The starting design is a 72-residue minibinder that rests its β-sheet and a helix against a mostly helical surface of a DUF892 family protein from Nocardioidaceae.

Target sequence: MSEDTMDDEALHGYLQHHWAGAGAGTSLFRRVAGSHRDPETAATLARLADEVSEDRESLASIMKAVGARPSRIGTVAARVGAELGRLKPNGRILTRPPLTDVIELEALFLAVTGKLAGFELLRSVADTDHRLDVGLLDRLIARTERHRTELARLRLIVGHTRLTGSPAGRQTS

Starting binder: SDDNTEVTIDKNGNFSFLFPDLGMYVSVYKDEDGKYILDIYTYADGVETLDTYEISEDQRNRLYKIAEDELN

Predicted starting complex, target first:
Amino acid sequence: MSEDTMDDEALHGYLQHHWAGAGAGTSLFRRVAGSHRDPETAATLARLADEVSEDRESLASIMKAVGARPSRIGTVAARVGAELGRLKPNGRILTRPPLTDVIELEALFLAVTGKLAGFELLRSVADTDHRLDVGLLDRLIARTERHRTELARLRLIVGHTRLTGSPAGRQTS
Amino acid sequence: SDDNTEVTIDKNGNFSFLFPDLGMYVSVYKDEDGKYILDIYTYADGVETLDTYEISEDQRNRLYKIAEDELN
């Protein structure tokens, strides 16, 4: 066993923080994918939603390996908020601002960036604690970096269209 | 954080979420006509609002599951 001592209380608190964020993030991905107007982008977001959901199950496994249990307190507001985001406007006037698509993609990009930061910190201390699976963390980091790259590209494509009135993909020279 | 979050389910299956950190109270109940009603109370910057929706049984059940998961 490692001779170094992990501060389990601090580790568990950090993991609970990211568990709540992962729940909110998964729900946001599915909501944005379901509401996005461009079919190709929506399909990409749906695939990312599935992969992010798988990564959340991997996070649960990491938590269990270090004696942590996923807390439900941090995810209740996020899960309810995601359901409220699916409501049809029957007593309210809902105007979709022109940049809503861009803002949603920015929110996803930031959520994935925070997820990446979480896995990177865990990876940086994995030599101290053999309960942290280095191979799993490396795979999670690599996938999360790919997700961030995909969202960055989508955000700029959609943002270009919304800010200029011209789709970025129509340029040939 | 959800530190002050309160969740209730009564014996009639009506349920609620209180989110003080978000200034929000969400209540789901069945009206006298058997329709599922969702009330959202929001408290922000000295403004109190109420938004009311009729929701489907499927959406009621998804919200109920969240409340049930929190209480178990």
């Amino acid at each position: 066993m490692s001779e170094d001592t992990m501060d389990d209380e601090a580790l568990h608190g950090y993991l609970q923080h990211h568990w709540a964020g992962a729940g909110a993030g998964t729900s946001l991905f599915r909501r944005v994918a379901g509401s996005h107007r461009d079919p190709e982008t929506a399909a990409t977001l749906a695939r990312l939603a599935d992969e992010v959901s798988e990564d959340r199950e991997s996070l649960a496994s990491i938590m269990k390996a270090v004696g942590a249990r996923p807390s439900r307190i941090g995810t209740v507001a996020a899960r309810v908020g995601a359901e409220l985001g699916r409501l049809k406007p029957n007593g309210r006037i809902l105007t979709r601002p022109p940049l809503t698509d861009v803002i949603e993609l920015e929110a996803l990009f930031l959520a994935v960036t925070g997820k990446l930061a979480g896995f990177e910190l865990l990876r940086s201390v994995a030599d101290t604690d053999h309960r942290l699976d280095v191979g799993l963390l490396d795979r999670l980091i690599a996938r999360t970096e790919r997700h961030r790259t995909e969202l960055a590209r989508l955000r700029l494509i959609v943002g270009h269209t919304r800010l200029t009135g011209s789709p970025a993909g129509r340029q040939t020279s | 954080s959800d530190d002050n979050t309160e969740v209730t389910i009564d014996k009639n299956g009506n349920f609620s979420f209180l989110f003080p950190d978000l200034g929000m109270y969400v209540s789901v109940y069945k009206d006298e006509d058997g329709k599922y009603i969702l009330d959202i109370y929001t408290y922000a910057d000295g403004v109190e609002t109420l938004d009311t929706y009729e929701i489907s049984e499927d959406q009621r059940n998804r919200l109920y599951k969240i409340a049930e998961d929190e209480l178990n």

All structures here are predicted, and every binding outcome is computed from their interfaces rather than measured.

The binder's Phe17, Phe19, Leu38, Ile40, Leu63 and Ile66 cover a nonpolar stripe formed by target Val76, Ala77, Val80 and Leu84. Around it, binder Asp51, Arg62 and Asp69 form salt bridges with target Arg92, Glu83 and Arg79, respectively. Each round makes substitutions in the best binder so far, called the template.

Q: D69E lengthens the binder helix residue that pairs with target Arg79. Is the variant predicted to be at least as good as the template?

A: Yes, it roughly matches it, and the template stays. Glu69 keeps the salt bridge, which suggests that either acid can reach the arginine.

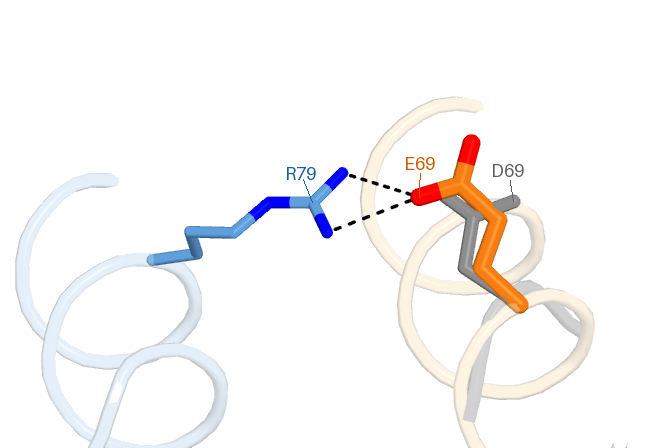
D69E beside target Arg79, with the old side chain overlaid in gray, the new one in orange and the target residue in blue. In every panel, a dashed line is a polar contact in that particular model; only those that persist from model to model count as bonds in the text.

Q: D3Y changes a loop residue with no steady contact, Q59K a helix residue hydrogen-bonded to the backbone of target Glu83, and E70F a helix residue against target Val76. Is this a predicted gain-of-binding variant?

A: No, it loses predicted binding. The binder cannot be placed reliably, so no contacts explain the loss and no single substitution can be blamed.

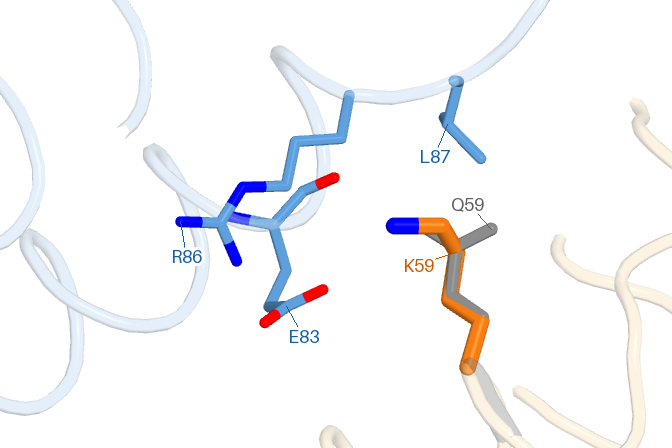
Q59K laid onto the template's pose, near target Glu83, Arg86 and Leu87.

Q: F17L and Y53Q remove aromatic rings from the sheet, where Phe17 touches target Val76 and Val80, and Tyr53 touches target Leu87 and Arg92. Should we expect a boost in binding?

A: No, expect a decline. No dependable pose emerges, though one or both rings may supply surface that the replacements lack.

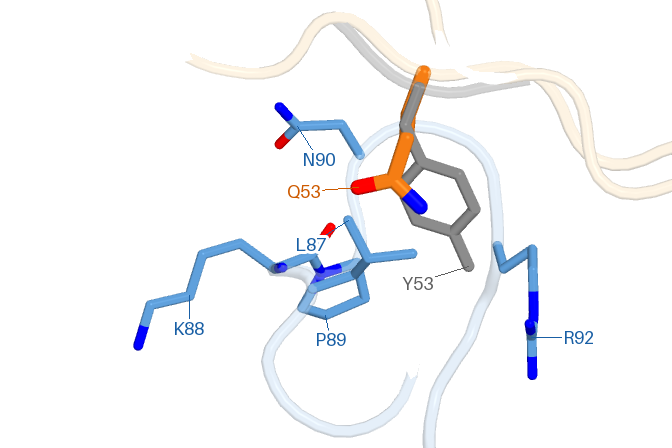
Y53Q laid onto the template's pose, near target Leu87, Asn90 and Arg92.

Q: D2I alters a loop residue hydrogen-bonded to the backbone of target Val76 and Ala77. With it, M24N replaces a strand residue grazing target Leu84, and D51W replaces the partner of target Arg92. Does predicted affinity rise or fall?

A: Predicted affinity falls sharply, and the binder's position becomes uncertain. Losing the aspartates' polar contacts or adding a bulky tryptophan could contribute, but the effects cannot be separated.

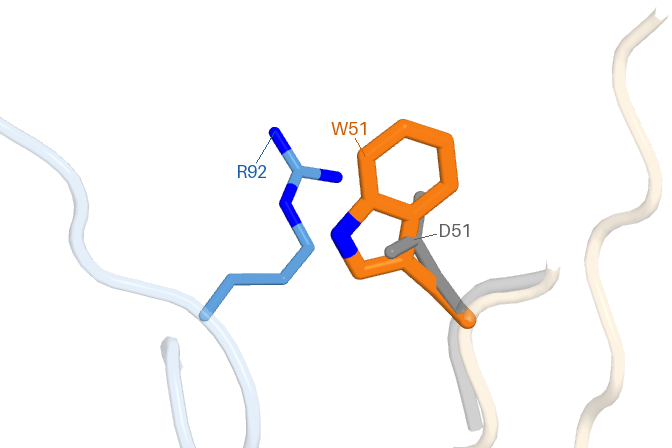
D51W laid onto the template's pose, beside target Arg92.

Q: T42I in a strand and D45Y in the adjoining loop replace residues with no steady target contact. Is the variant predicted to bind more tightly?

A: Yes, modelled binding is tighter, and this becomes the template. Ile42 lies against target Ser27, Leu28 and Arg31. Tyr45 meets target Gly21 and Ala111 and hydrogen-bonds to the glycine's backbone. Such small target residues probably leave room for a ring, and together the substitutions extend the interface.

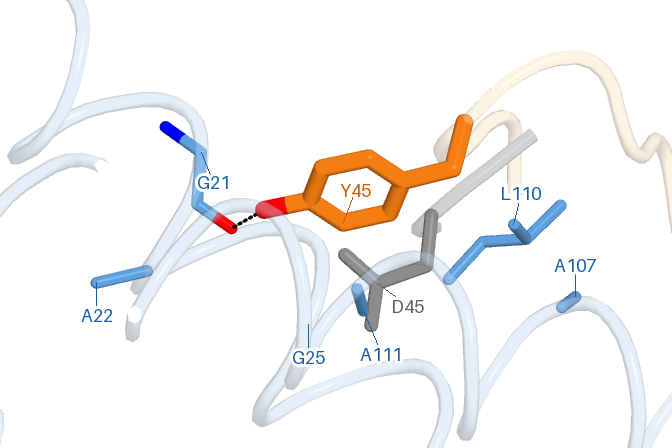
D45Y in the variant's pose, near target Gly21, Ala107, Leu110 and Ala111.

Q: Q59F puts a ring in place of the helix glutamine that hydrogen-bonds to target Glu83. Does predicted binding at least equal the template's?

A: Yes, it is about level, so the template stays. Phe59 contacts target Glu83, Arg86, Leu87 and Asn90. The added packing may offset the lost hydrogen bonds, although contacts also shift elsewhere.

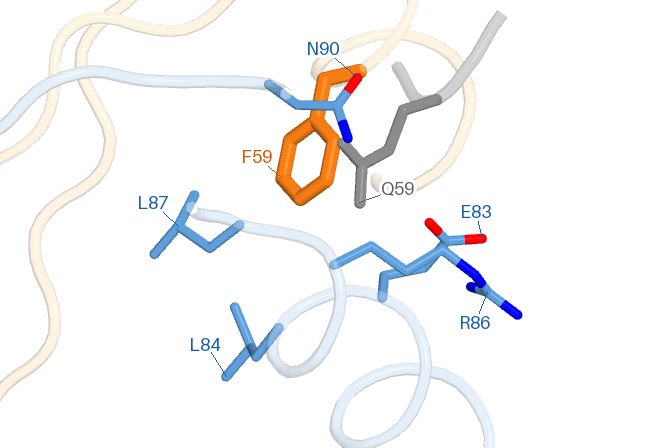
Q59F among target Glu83, Leu84, Arg86, Leu87 and Asn90.

Q: L38P changes a strand residue against target Leu84, I55K one that brushes target Leu87, and R62V the helix residue paired with target Glu83. Should this count as a predicted gain of binding?

A: No, the predicted loss is large, with no reliable placement of the binder. Proline can disrupt a strand and valine cannot form the salt bridge, so either might contribute, as might the lysine.

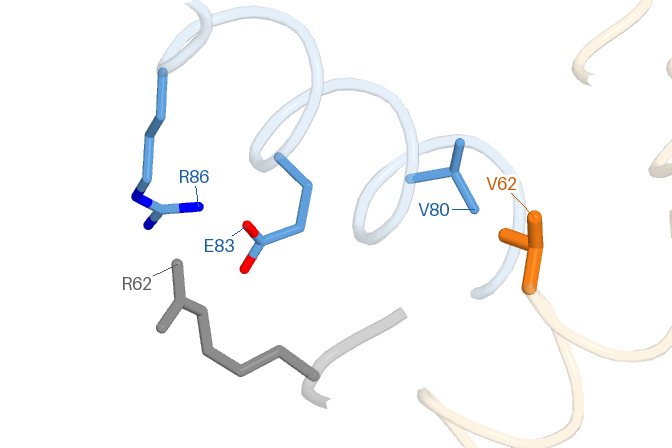
R62V laid onto the template's pose, near target Val80, Glu83 and Arg86.

Q: M24Q makes a strand residue more polar where it lightly touches target Ser27 and Leu84. Is a boost in binding expected?

A: No, expect essentially no change, and the template stands. Gln24 skims the same residues, suggesting that this position is too peripheral for the exchange to matter much.

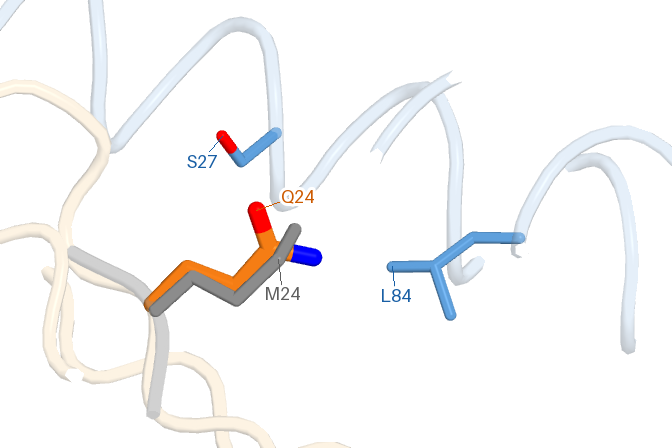
M24Q near target Ser27 and Leu84.

Q: Y45D removes the loop ring resting on target Gly21 and Ala111. Y53F removes the hydroxyl from a strand residue that touches target Leu87, Gly91 and Arg92 and hydrogen-bonds to that arginine. Is affinity predicted to be gained or lost?

A: Predicted affinity is lost. Asp45 only grazes target Ala107, Leu110 and Ala111, while Phe53 keeps its packing without the hydrogen bond. Binder Asp2 also loses contacts. The result fits a useful role for Tyr45 but does not isolate it.

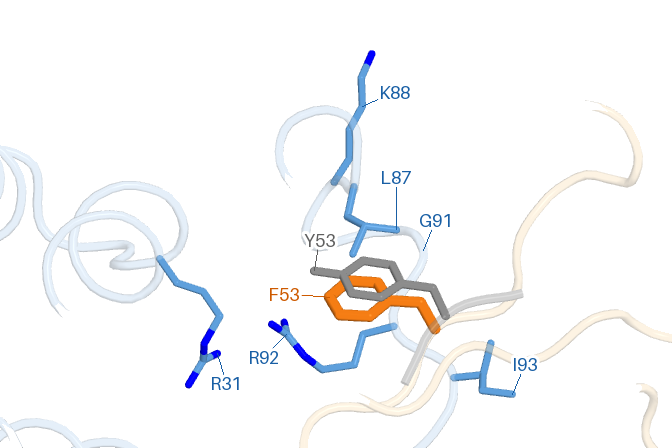
Y53F near target Arg31, Leu87, Gly91 and Arg92.

Q: E54D shortens a strand residue whose backbone hydrogen-bonds to that of target Gly91. Is modelled binding tighter than the template's?

A: Yes, it is predicted to be tighter, and E54D is carried forward. Asp54 keeps the backbone bond and touches target Ile93. Binder Tyr45 also reaches target Gly114, and binder Thr49 meets target Leu28. With the charge unchanged, the shorter side chain may let the sheet settle more closely.

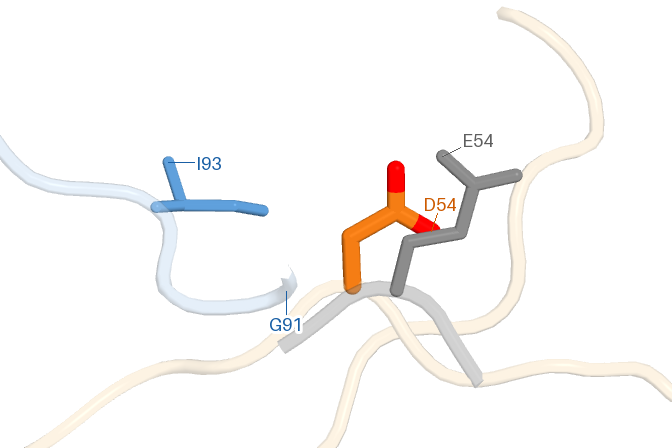
E54D beside target Gly91 and Ile93.

Q: D2V replaces the loop aspartate bonded to the backbone of target Thr75, Val76 and Ala77. I40V trims a strand contact with target Leu84, and E70N alters a helix contact with target Val76. Is the variant predicted to meet the template's standard?

A: No, it falls short. Val40 and Asn70 keep their partners, but Val2 has no steady contact, and some packing elsewhere disappears. Valine's side chain cannot hydrogen-bond, a plausible cause that this combination cannot confirm.

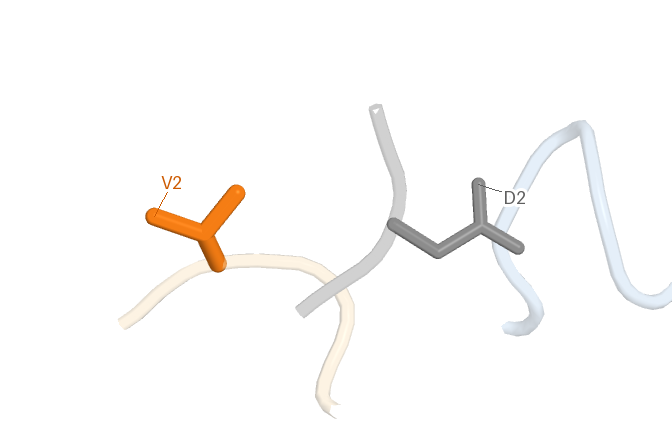
D2V in the variant's pose, with no target residue close enough to be drawn.

Q: F19L changes a strand residue on target Val76, Ala77 and Val80, L50K one with no steady contact, and Q59F the helix glutamine bonded to target Glu83. Is this a gain-of-binding variant by prediction?

A: Yes, it gains predicted binding, and all three enter the template. Leu19 keeps the same partners, Lys50 makes no steady contact, and Phe59 covers target Glu83, Arg86, Leu87 and Asn90. Binder Ser1 and Asp21 gain contacts along target Arg72 to Gly74, while binder Asp2 gives some up. Q59F alone is neutral on an earlier template, so the gain may depend on its companions or the changed background.

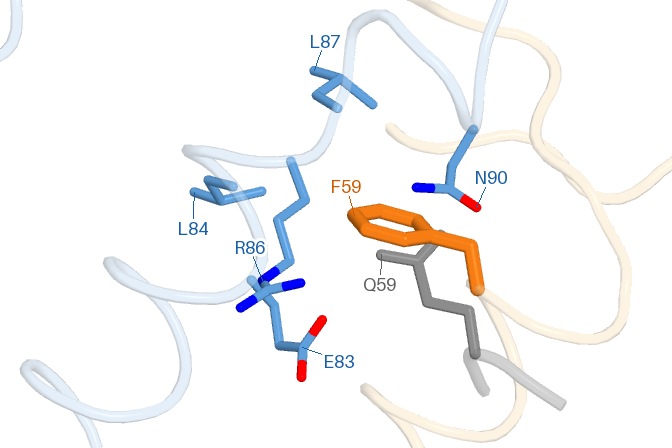
Q59F with target Glu83, Leu84, Arg86, Leu87 and Asn90 around it.

Q: N12D adds a negative charge at a loop position with no steady target contact. Should we expect stronger binding?

A: No, expect a decline. Asp12 also stays off the target, and binder Asp2 even regains contact with target Val76. The contacts do not explain this result.

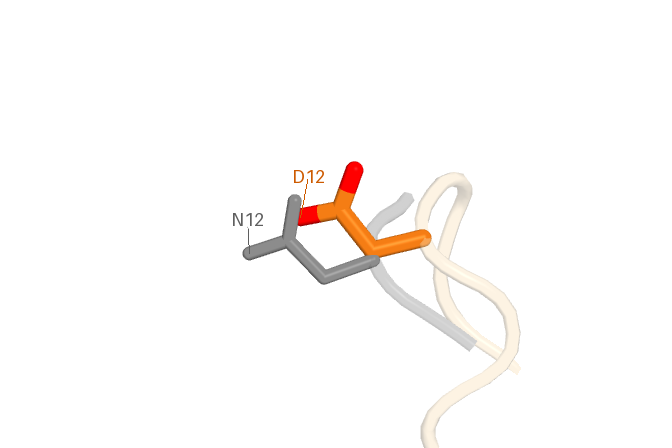
N12D, with no target residue near enough to be shown.

Q: D3E and N4G alter the N-terminal loop and E48L alters a strand, all at positions without steady target contacts. Which way does predicted affinity move?

A: Predicted affinity rises, making this the template. None of the new residues holds a contact, but binder Ser1 gains a backbone hydrogen bond with target Gly74. Glycine's flexibility might help the terminus settle, though no substitution is tested alone.

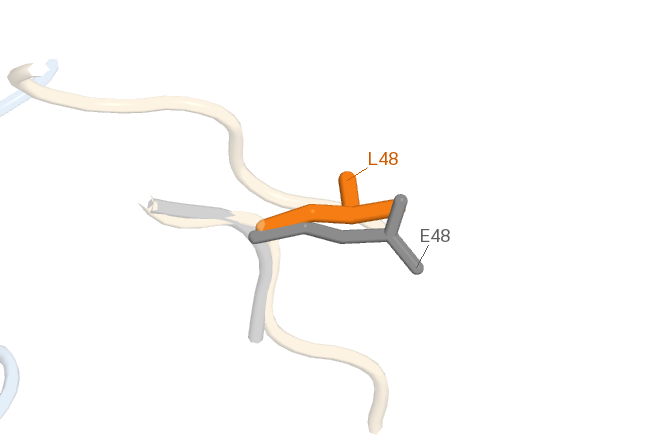
E48L, with no target residue within drawing range.

Q: D2Q changes the loop residue on target Gly74 and Thr75, and L19V the strand residue on target Val76, Ala77 and Val80. Y45L replaces the ring against target His18, Gly21, Ala111, Gly114 and Lys115. Is the variant predicted to bind more tightly?

A: No, modelled binding is far weaker. Gln2 has no steady contact, Val19 reaches only target Ala77, and Leu45 only target Leu110. Binder Ser1 also loses its backbone bonds. Loosening several separate patches at once probably accounts for the size of the drop.

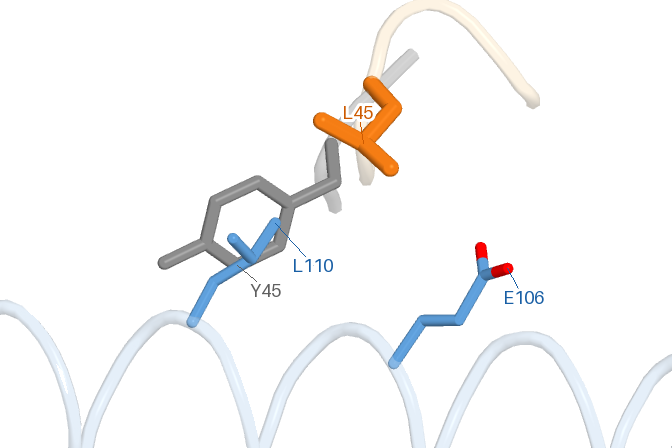
Y45L in the variant's pose, near target Glu106 and Leu110.

Q: D51S replaces a strand aspartate that now touches target Ile93, forms salt bridges with target Arg31 and Arg96, and lies near target Glu104. Is the variant predicted to be at least as good as the template?

A: Yes, it surpasses it and is kept. Ser51 still touches target Arg31, without the salt bridges. Relief of repulsion from target Glu104 may outweigh their loss. The earlier D51W also removes the charge, but it is much bulkier and comes with other substitutions.

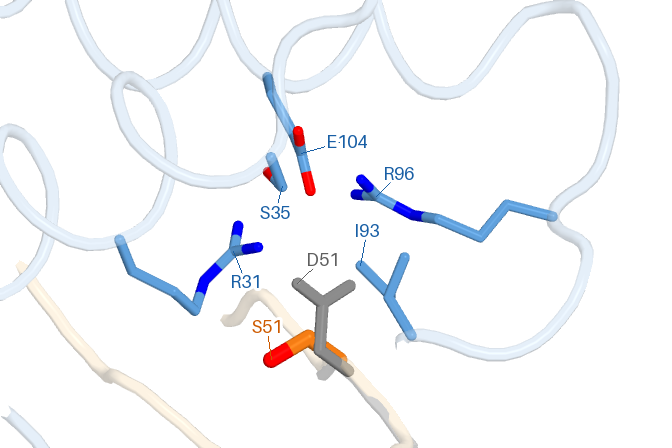
D51S among target Arg31, Ser35, Ile93, Arg96 and Glu104.

The best design carries D3E, N4G, F19L, T42I, D45Y, E48L, L50K, D51S, E54D and Q59F. Its predicted binding is far better than the starting design's, and its interface is modelled with confidence.

Final binder: SDEGTEVTIDKNGNFSFLLPDLGMYVSVYKDEDGKYILDIYIYAYGVLTKSTYDISEDFRNRLYKIAEDELN

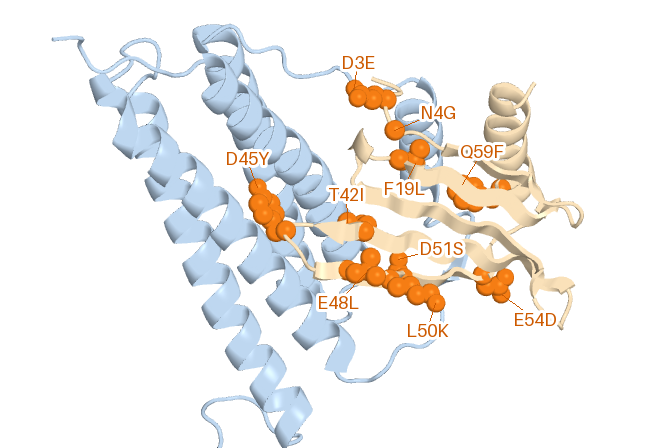
The final complex, with the target in pale blue, the binder in pale orange and side chains that differ from the start as orange spheres.

The predictions favor nonpolar cover for the target stripe from Val76 to Leu87, supplied by binder Phe17, Leu19, Leu38, Ile40, Tyr53 and Ile66. They also favor extending the interface, with a hydrophobic residue at binder position 42 against target Leu28 and a tyrosine at 45 over target Gly21 and Ala111. At the rim, binder Arg62 pairs with target Glu83, and either acid at binder position 69 serves target Arg79.

Backbone hydrogen bonds join the binder's N-terminus to target Arg72 and Gly74, and binder positions 52 to 56 to target Asn90, Arg92 and Leu94. Near these, the predictions favor aspartate at binder positions 2 and 54 and a small, neutral serine at 51. They disfavor aspartate at 12, along with combinations that replace Asp2, strip the rings from 17, 45 or 53, or put proline in the sheet while removing Arg62.